# Antibody recognition of a 50S ribosomal protein L7ae-like protein

The surface this antibody covers is made of a β-strand bearing adjacent phenylalanines, a neighbouring helix rich in charged side chains, and the amino-terminal segment. It belongs to the 50S ribosomal protein L7ae-like protein of Bacillota.

Target sequence: MIGDAERSKLQVGYKQAVRALNENKASKVFVAEDCDDHIKDGVSKIAMQSNTPVFFISTMKELGNMCKIEVGASCAVVLK

Starting antibody Fv: VH: QITLKESGPTLVKPTQTLTLTCTFSGFSLSKYWLGISWIRQPPGKALEWLASISVFNAEFYNPSLKSRLTVTKDTSKNQVVLTMTNMDPVDTATYYCARSYNYVPDYWGQGTLVTVSS VL: DIQMTQSPSSLSTSVGDRVTITCRASQDIGSAVAWYQQKPGKAPKLLIYDADSPKSGVASRFSGSGSGTDFTFTISSLQPEDVATYFCQQYYNFFGTFGQGTKLEIK

Binder residues are marked VH or VL, and numbering runs sequentially along each chain rather than following an antibody scheme. All structures and outcomes here are computed predictions, which real binding may not follow.

In the starting model, CDR-H3 lies against the target strand from Val54 to Phe56. CDR-H1 and CDR-H2 reach the helix around target Asp41, while VL meets the amino terminus, Lys28 and Pro53 of the target. Each mutant is made from the best design so far and compared with it.

## Isoleucine in place of VH Asn102

What isoleucine in place of VH Asn102 does to predicted binding is weaken it greatly. The asparagine rests against target Phe55 and Phe56 and hydrogen-bonds to the backbone of the latter, whereas the mutant cannot be placed reliably on the target. Isoleucine has no polar group to make that bond, a plausible reason for the loss. Asparagine stays.

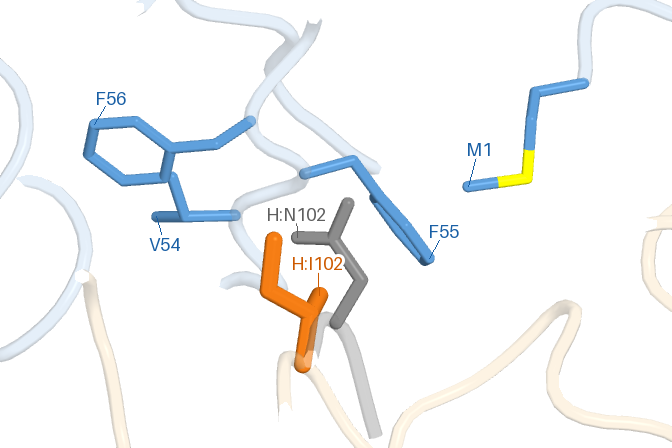
Isoleucine (orange) in place of VH Asn102 (gray), with target Met1, Val54, Phe55 and Phe56 in blue. In every panel, a dashed line is a polar contact in that particular model; the text goes by what most predictions agree on, which may be fewer bonds.

## Arginine in place of VH Asn102

For the mutant with arginine in place of VH Asn102, predicted binding deteriorates sharply. No dependable arrangement of the complex emerges, and the mutation is dropped. Arginine can donate hydrogen bonds, but its long, charged side chain probably cannot fit where the short amide meets the target backbone.

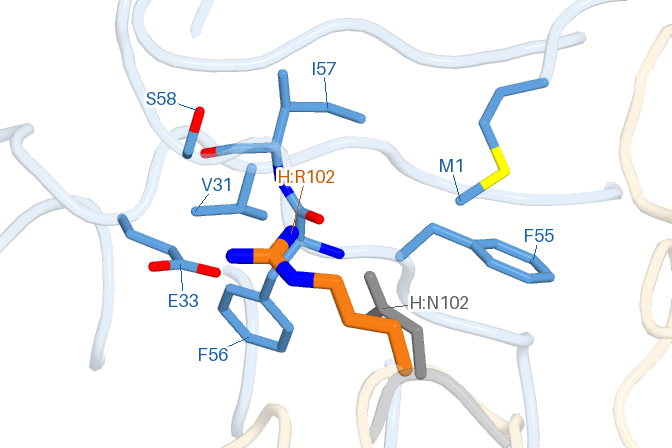
Arginine in place of VH Asn102, laid onto the earlier design's pose near target Glu33, Phe55, Phe56 and Ile57.

## Glycine in place of VH Tyr32

Relative to the best design so far, glycine in place of VH Tyr32 hardly alters the modelled association. The tyrosine lies against target Lys40, Asp41, Ser44 and Phe56 and hydrogen-bonds to Asp41; glycine only grazes target Phe56. A new hydrogen bond from VH Tyr101 to the backbone of target Phe56 may offset the loss. Tyrosine is retained.

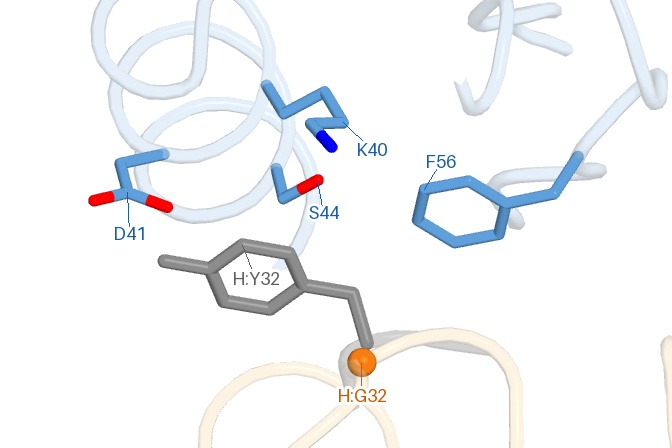
Glycine in place of VH Tyr32, with target Lys40, Asp41, Ser44 and Phe56.

## Alanine in place of VH Phe56

Put simply, alanine in place of VH Phe56 is expected to leave the binder sticking much as before. The ring covers Ser44, Lys45 and Met48 of the target helix. Alanine just reaches Met48, and VH Ala58 loses its own contact with that residue. This packing seems to contribute little, and the mutation is not carried forward.

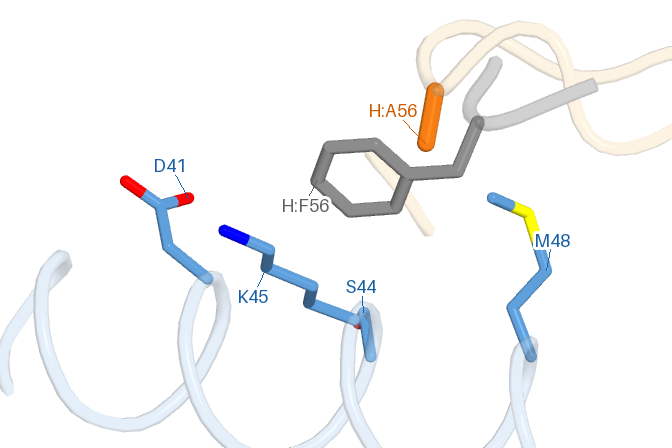
Alanine in place of VH Phe56, beside target Asp41, Ser44, Lys45 and Met48.

## Glycine in place of VH Phe60

What glycine in place of VH Phe60 does to computed binding is leave it about as it is. The ring's contact with target Asn51 disappears, and the light chain's contacts shift. VL Asp50, Tyr91 and Phe94 pick up target Met1, Phe55 and Asn51 respectively, while VL Tyr92 loses its hydrogen bonds to target Glu6 and Lys28. Gains and losses may cancel, and phenylalanine stays.

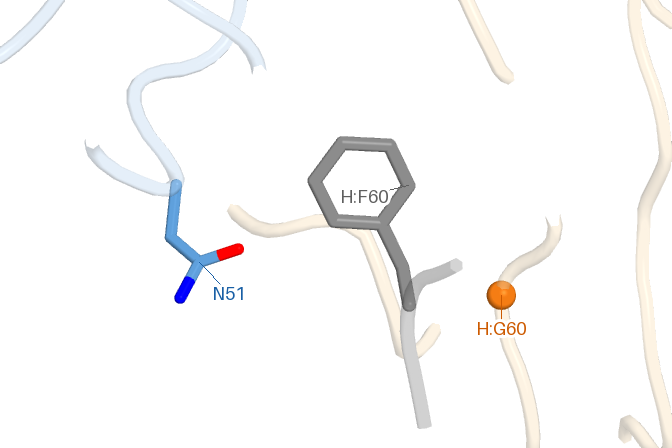
Glycine in place of VH Phe60, with target Asn51.

## Threonine in place of VH Asn102

With threonine in place of VH Asn102, binding is predicted to deteriorate severely. The antibody's position on the target becomes uncertain, and the mutation is discarded. Threonine is small and polar like asparagine, so polarity alone appears insufficient. Its branched shape and shorter reach may keep it from bonding to the backbone of target Phe56.

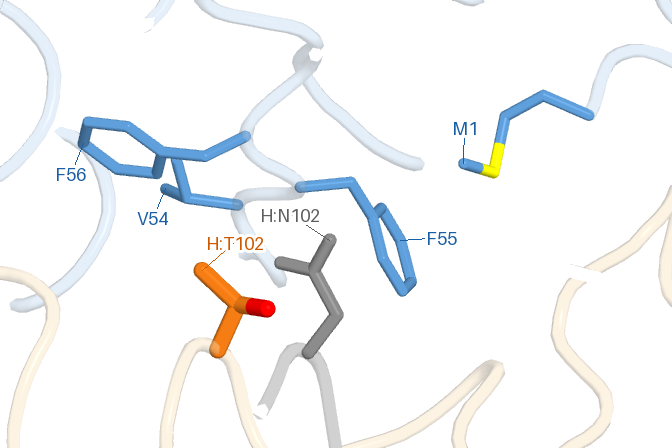
Threonine in place of VH Asn102, with target Met1, Val54, Phe55 and Phe56.

## Arginine in place of VH Tyr32

Compared with the best design so far, arginine in place of VH Tyr32 leaves the predicted association essentially unaltered. Arginine keeps the contacts with target Lys40 and Phe56 and trades the tyrosine's hydrogen bond for salt bridges to target Asp37 and Asp41. It also brings its positive charge close to that of Lys40, which may cancel the benefit. The mutation is not adopted.

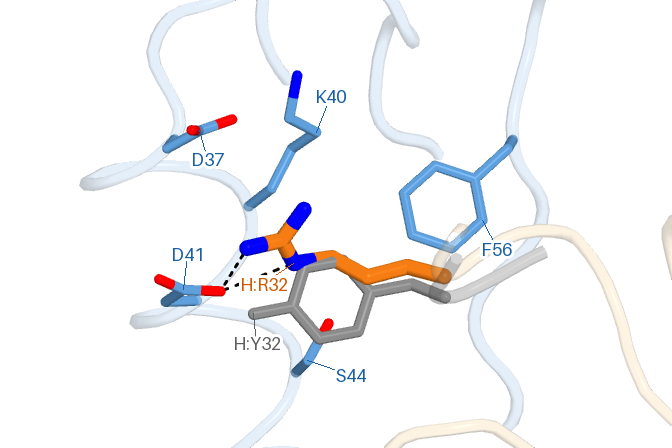
Arginine in place of VH Tyr32, among target Asp37, Lys40, Asp41, Ser44 and Phe56.

## Isoleucine in place of VH Phe60

In plain terms, isoleucine in place of VH Phe60 leaves the modelled binder holding on about as tightly. Isoleucine makes no lasting contact with the target, and VL Phe94 takes up the contact with target Asn51. As with glycine, the ring looks dispensable, but removing it brings no advantage and it remains.

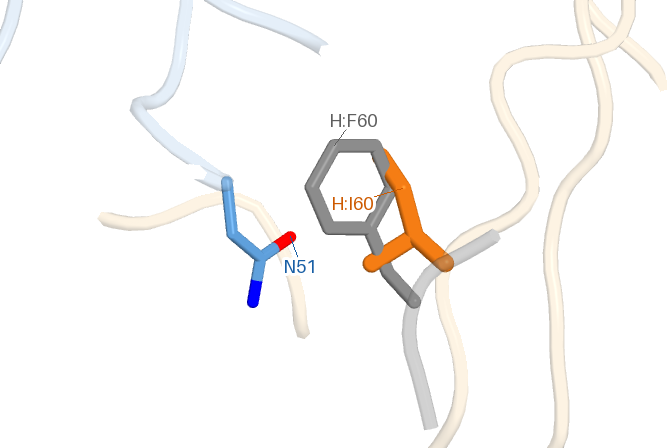
Isoleucine in place of VH Phe60, with target Asn51.

## Aspartate in place of VH Phe56

The predicted effect of aspartate in place of VH Phe56 is to weaken binding greatly. Where phenylalanine lies along the target helix, the mutant yields no trustworthy complex and is set aside. Since alanine is tolerated here, loss of the ring is an unlikely cause. Repulsion between the new carboxylate and nearby target Asp41 is more plausible.

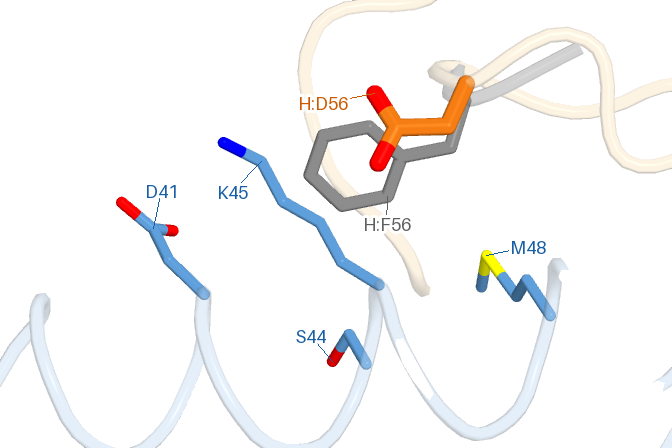
Aspartate in place of VH Phe56, laid onto the earlier design's pose beside target Asp41, Ser44, Lys45 and Met48.

## Tryptophan in place of VL Phe94

For the mutant with tryptophan in place of VL Phe94, computed binding persists nearly unchanged. Phenylalanine sits against target Pro53, whereas the larger indole only brushes Pro53 and Asn51. VL Asp50 gains a contact with target Met1, and VL Tyr92 loses its packing against target Glu6 and its hydrogen bond to target Lys28. Extra bulk seems to offer nothing, and the mutation is not kept.

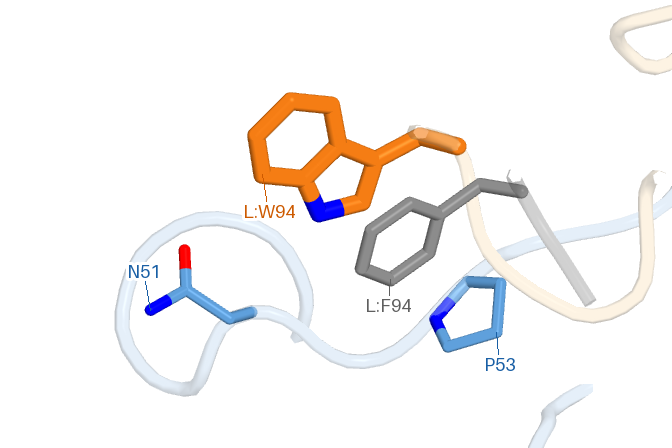
Tryptophan in place of VL Phe94, near target Asn51 and Pro53.

## Methionine in place of VH Tyr32

Relative to the best design so far, methionine in place of VH Tyr32 makes little difference to the expected association. Its flexible chain still touches target Lys40, Asp41 and Phe56, without the hydrogen bond or the contact with target Ser44. Tyrosine stays, although the tolerance of glycine, arginine and methionine suggests that this well-connected position is undemanding.

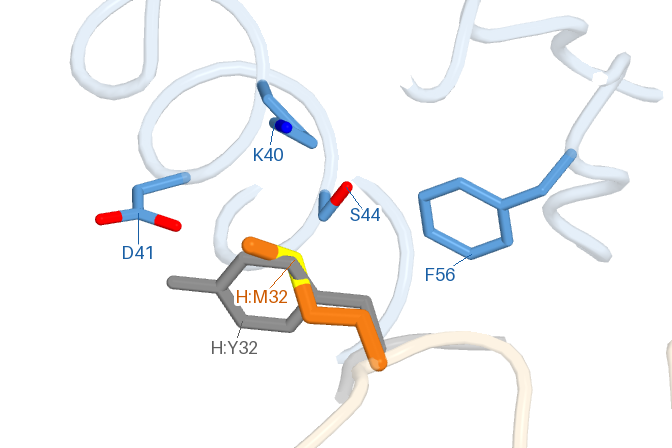
Methionine in place of VH Tyr32, with target Lys40, Asp41, Ser44 and Phe56.

## Alanine in place of VH Ser54

Put simply, with alanine in place of VH Ser54 the binder is predicted to stick much as it did. Neither residue makes a persistent contact with the target, so the hydroxyl has no evident role at the interface. Serine is retained.

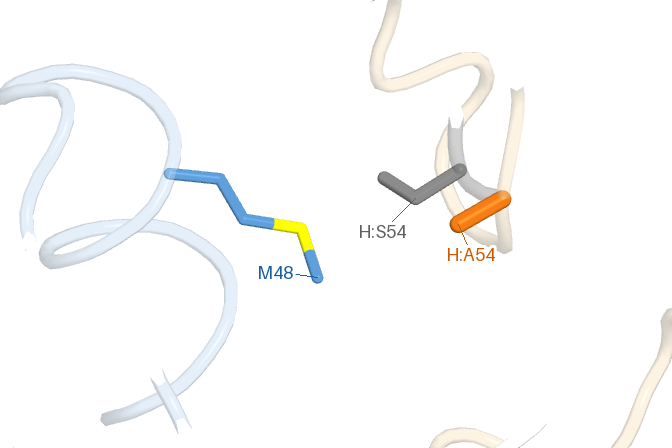
Alanine in place of VH Ser54, with target Met48.

## Lysine in place of VH Tyr103

What lysine in place of VH Tyr103 does to modelled binding is weaken it drastically. The tyrosine hydrogen-bonds to the backbone of target Val54 and leans on target Phe55; with lysine, no binding position can be assigned with confidence. A flexible, charged chain is probably a poor substitute for a flat ring beside this hydrophobic stretch. Tyrosine stays.

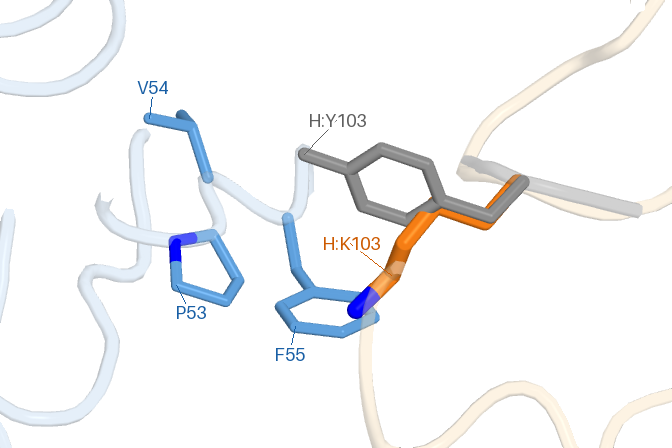
Lysine in place of VH Tyr103, laid onto the earlier design's pose by target Pro53, Val54 and Phe55.

## Proline in place of VL Phe94

For the mutant with proline in place of VL Phe94, predicted binding improves greatly. Proline rests against target Pro53, as phenylalanine does. Elsewhere, VH Phe60 now also reaches Pro53 and VL Asp28 meets target Gly3, while VH Ala58 leaves target Met48.

These modest changes do not fully explain so large a gain. Proline restricts the backbone and may hold CDR-L3 in a shape that suits the target, something neither aromatic residue would enforce. This mutant becomes the best design so far.

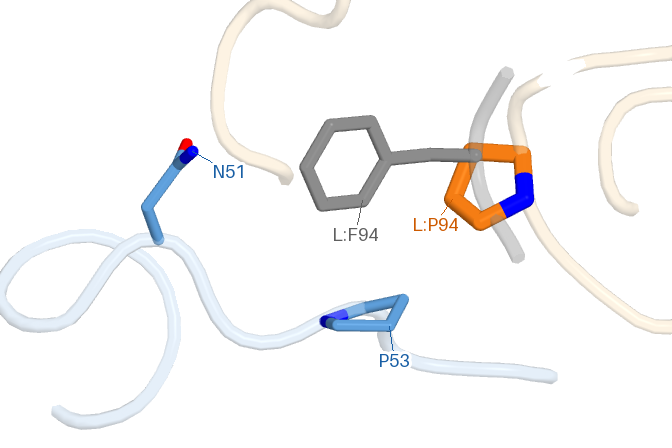
Proline in place of VL Phe94, near target Asn51 and Pro53.

## Arginine in place of VH Phe56

Relative to the best design so far, which now carries VL Pro94, arginine in place of VH Phe56 strengthens the predicted association. The ring's contacts with target Ser44 and Lys45 give way to a salt bridge with target Asp41. VH Asn57 gains a hydrogen bond to target Ser44, and VH Trp33 and Tyr103 gain contacts with target Lys40 and Pro53 respectively.

Charge offers a consistent reading of this position: near Asp41, an acidic side chain is disfavoured, neutral ones are tolerated and a basic one is favoured. The arginine is carried forward with the proline.

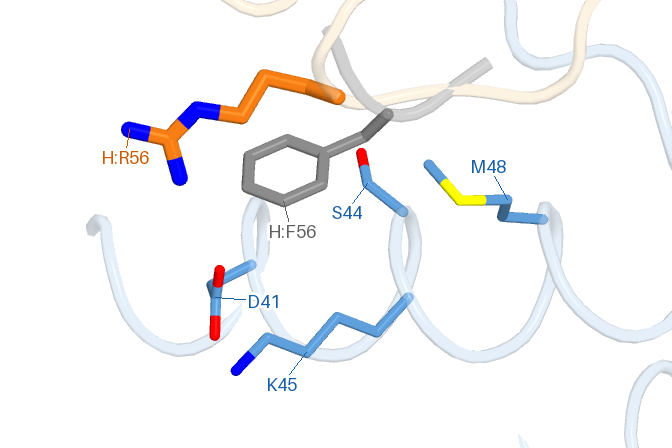
Arginine in place of VH Phe56, beside target Asp41, Ser44, Lys45 and Met48.

## Methionine in place of VH Asn102

In short, methionine in place of VH Asn102 is expected to make the binder stick far less tightly. The complex is no longer reliably defined, and asparagine is kept. Methionine is unbranched and flexible, so branching alone cannot account for the losses here. Like isoleucine, arginine and threonine, it lacks the compact amide that seems to fit against the backbone of target Phe56.

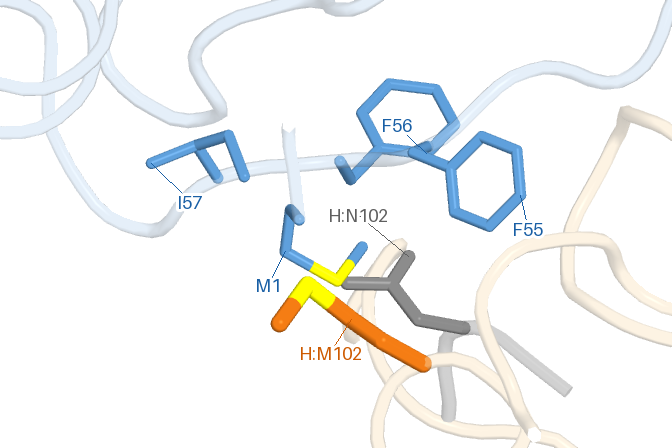
Methionine in place of VH Asn102, with target Met1, Phe55, Phe56 and Ile57.

## Glutamine in place of VL Lys55

What glutamine in place of VL Lys55 does to predicted binding is leave it much the same. Neither side chain engages the target consistently, so removing this charge from CDR-L2 presumably matters little to the interface. Lysine remains.

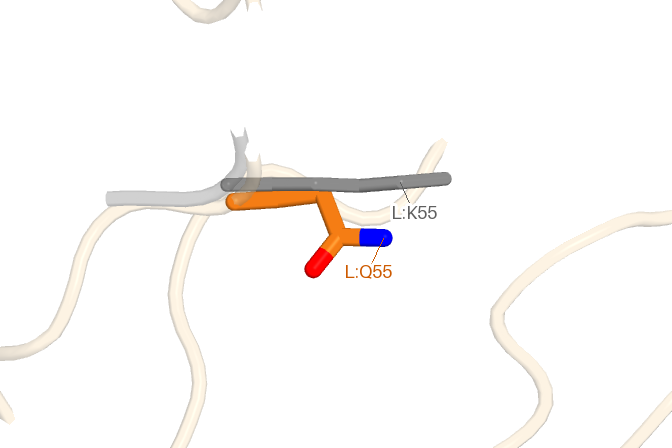
Glutamine in place of VL Lys55, with no target residue near enough to be drawn.

## Asparagine in place of VH Tyr101

For the mutant with asparagine in place of VH Tyr101, computed binding deteriorates steeply. The tyrosine lies against target Glu33 and hydrogen-bonds both to it and to the backbone of target Phe56. Asparagine, probably too short, keeps none of these contacts.

The losses spread: VH Trp33, Asn57 and Ala58 part from target Lys40, Ser44 and Asn51 respectively, although VL Tyr92 gains packing against target Lys28. The tyrosine may therefore help seat the other heavy-chain loops, and it is retained.

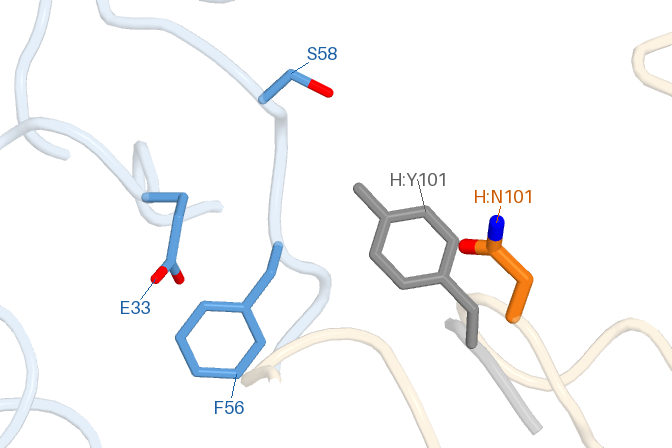
Asparagine in place of VH Tyr101, with target Glu33, Phe56 and Ser58.

## The resulting design and the target's preferences

The best design overall carries proline in place of VL Phe94 and arginine in place of VH Phe56, and is predicted to bind far better than the starting antibody.

Final sequence: VH: QITLKESGPTLVKPTQTLTLTCTFSGFSLSKYWLGISWIRQPPGKALEWLASISVRNAEFYNPSLKSRLTVTKDTSKNQVVLTMTNMDPVDTATYYCARSYNYVPDYWGQGTLVTVSS VL: DIQMTQSPSSLSTSVGDRVTITCRASQDIGSAVAWYQQKPGKAPKLLIYDADSPKSGVASRFSGSGSGTDFTFTISSLQPEDVATYFCQQYYNPFGTFGQGTKLEIK

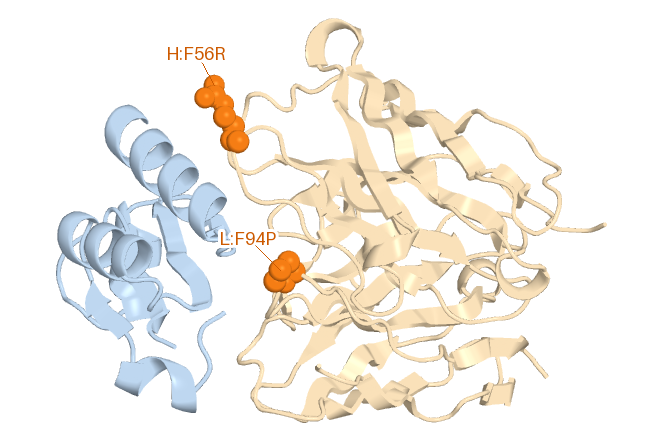
The whole final complex, with the target in pale blue, the binder in pale orange and the side chains that differ from the start as orange spheres.

The predictions favour a binder anchored by CDR-H3 on the backbone and aromatic rings of the target strand. That means tyrosine at VH 101 to reach target Glu33 and Phe56, asparagine at VH 102 to bond to the backbone of target Phe56, and tyrosine at VH 103 against target Val54 and Phe55. Every replacement tried in this stretch carries a large predicted cost, whether hydrophobic, polar or basic.

Around that anchor, the predictions favour arginine at VH 56 to pair with target Asp41, and proline at VL 94 beside target Pro53, where a larger aromatic ring adds nothing. VH 32 and VH 60 accept varied side chains in the starting design despite touching the target, and the mutations at VH 54 and VL 55 make little difference. The changes to avoid, on these predictions, are a negative charge at VH 56 and the loss of either tyrosine or the central asparagine at VH 101 to 103.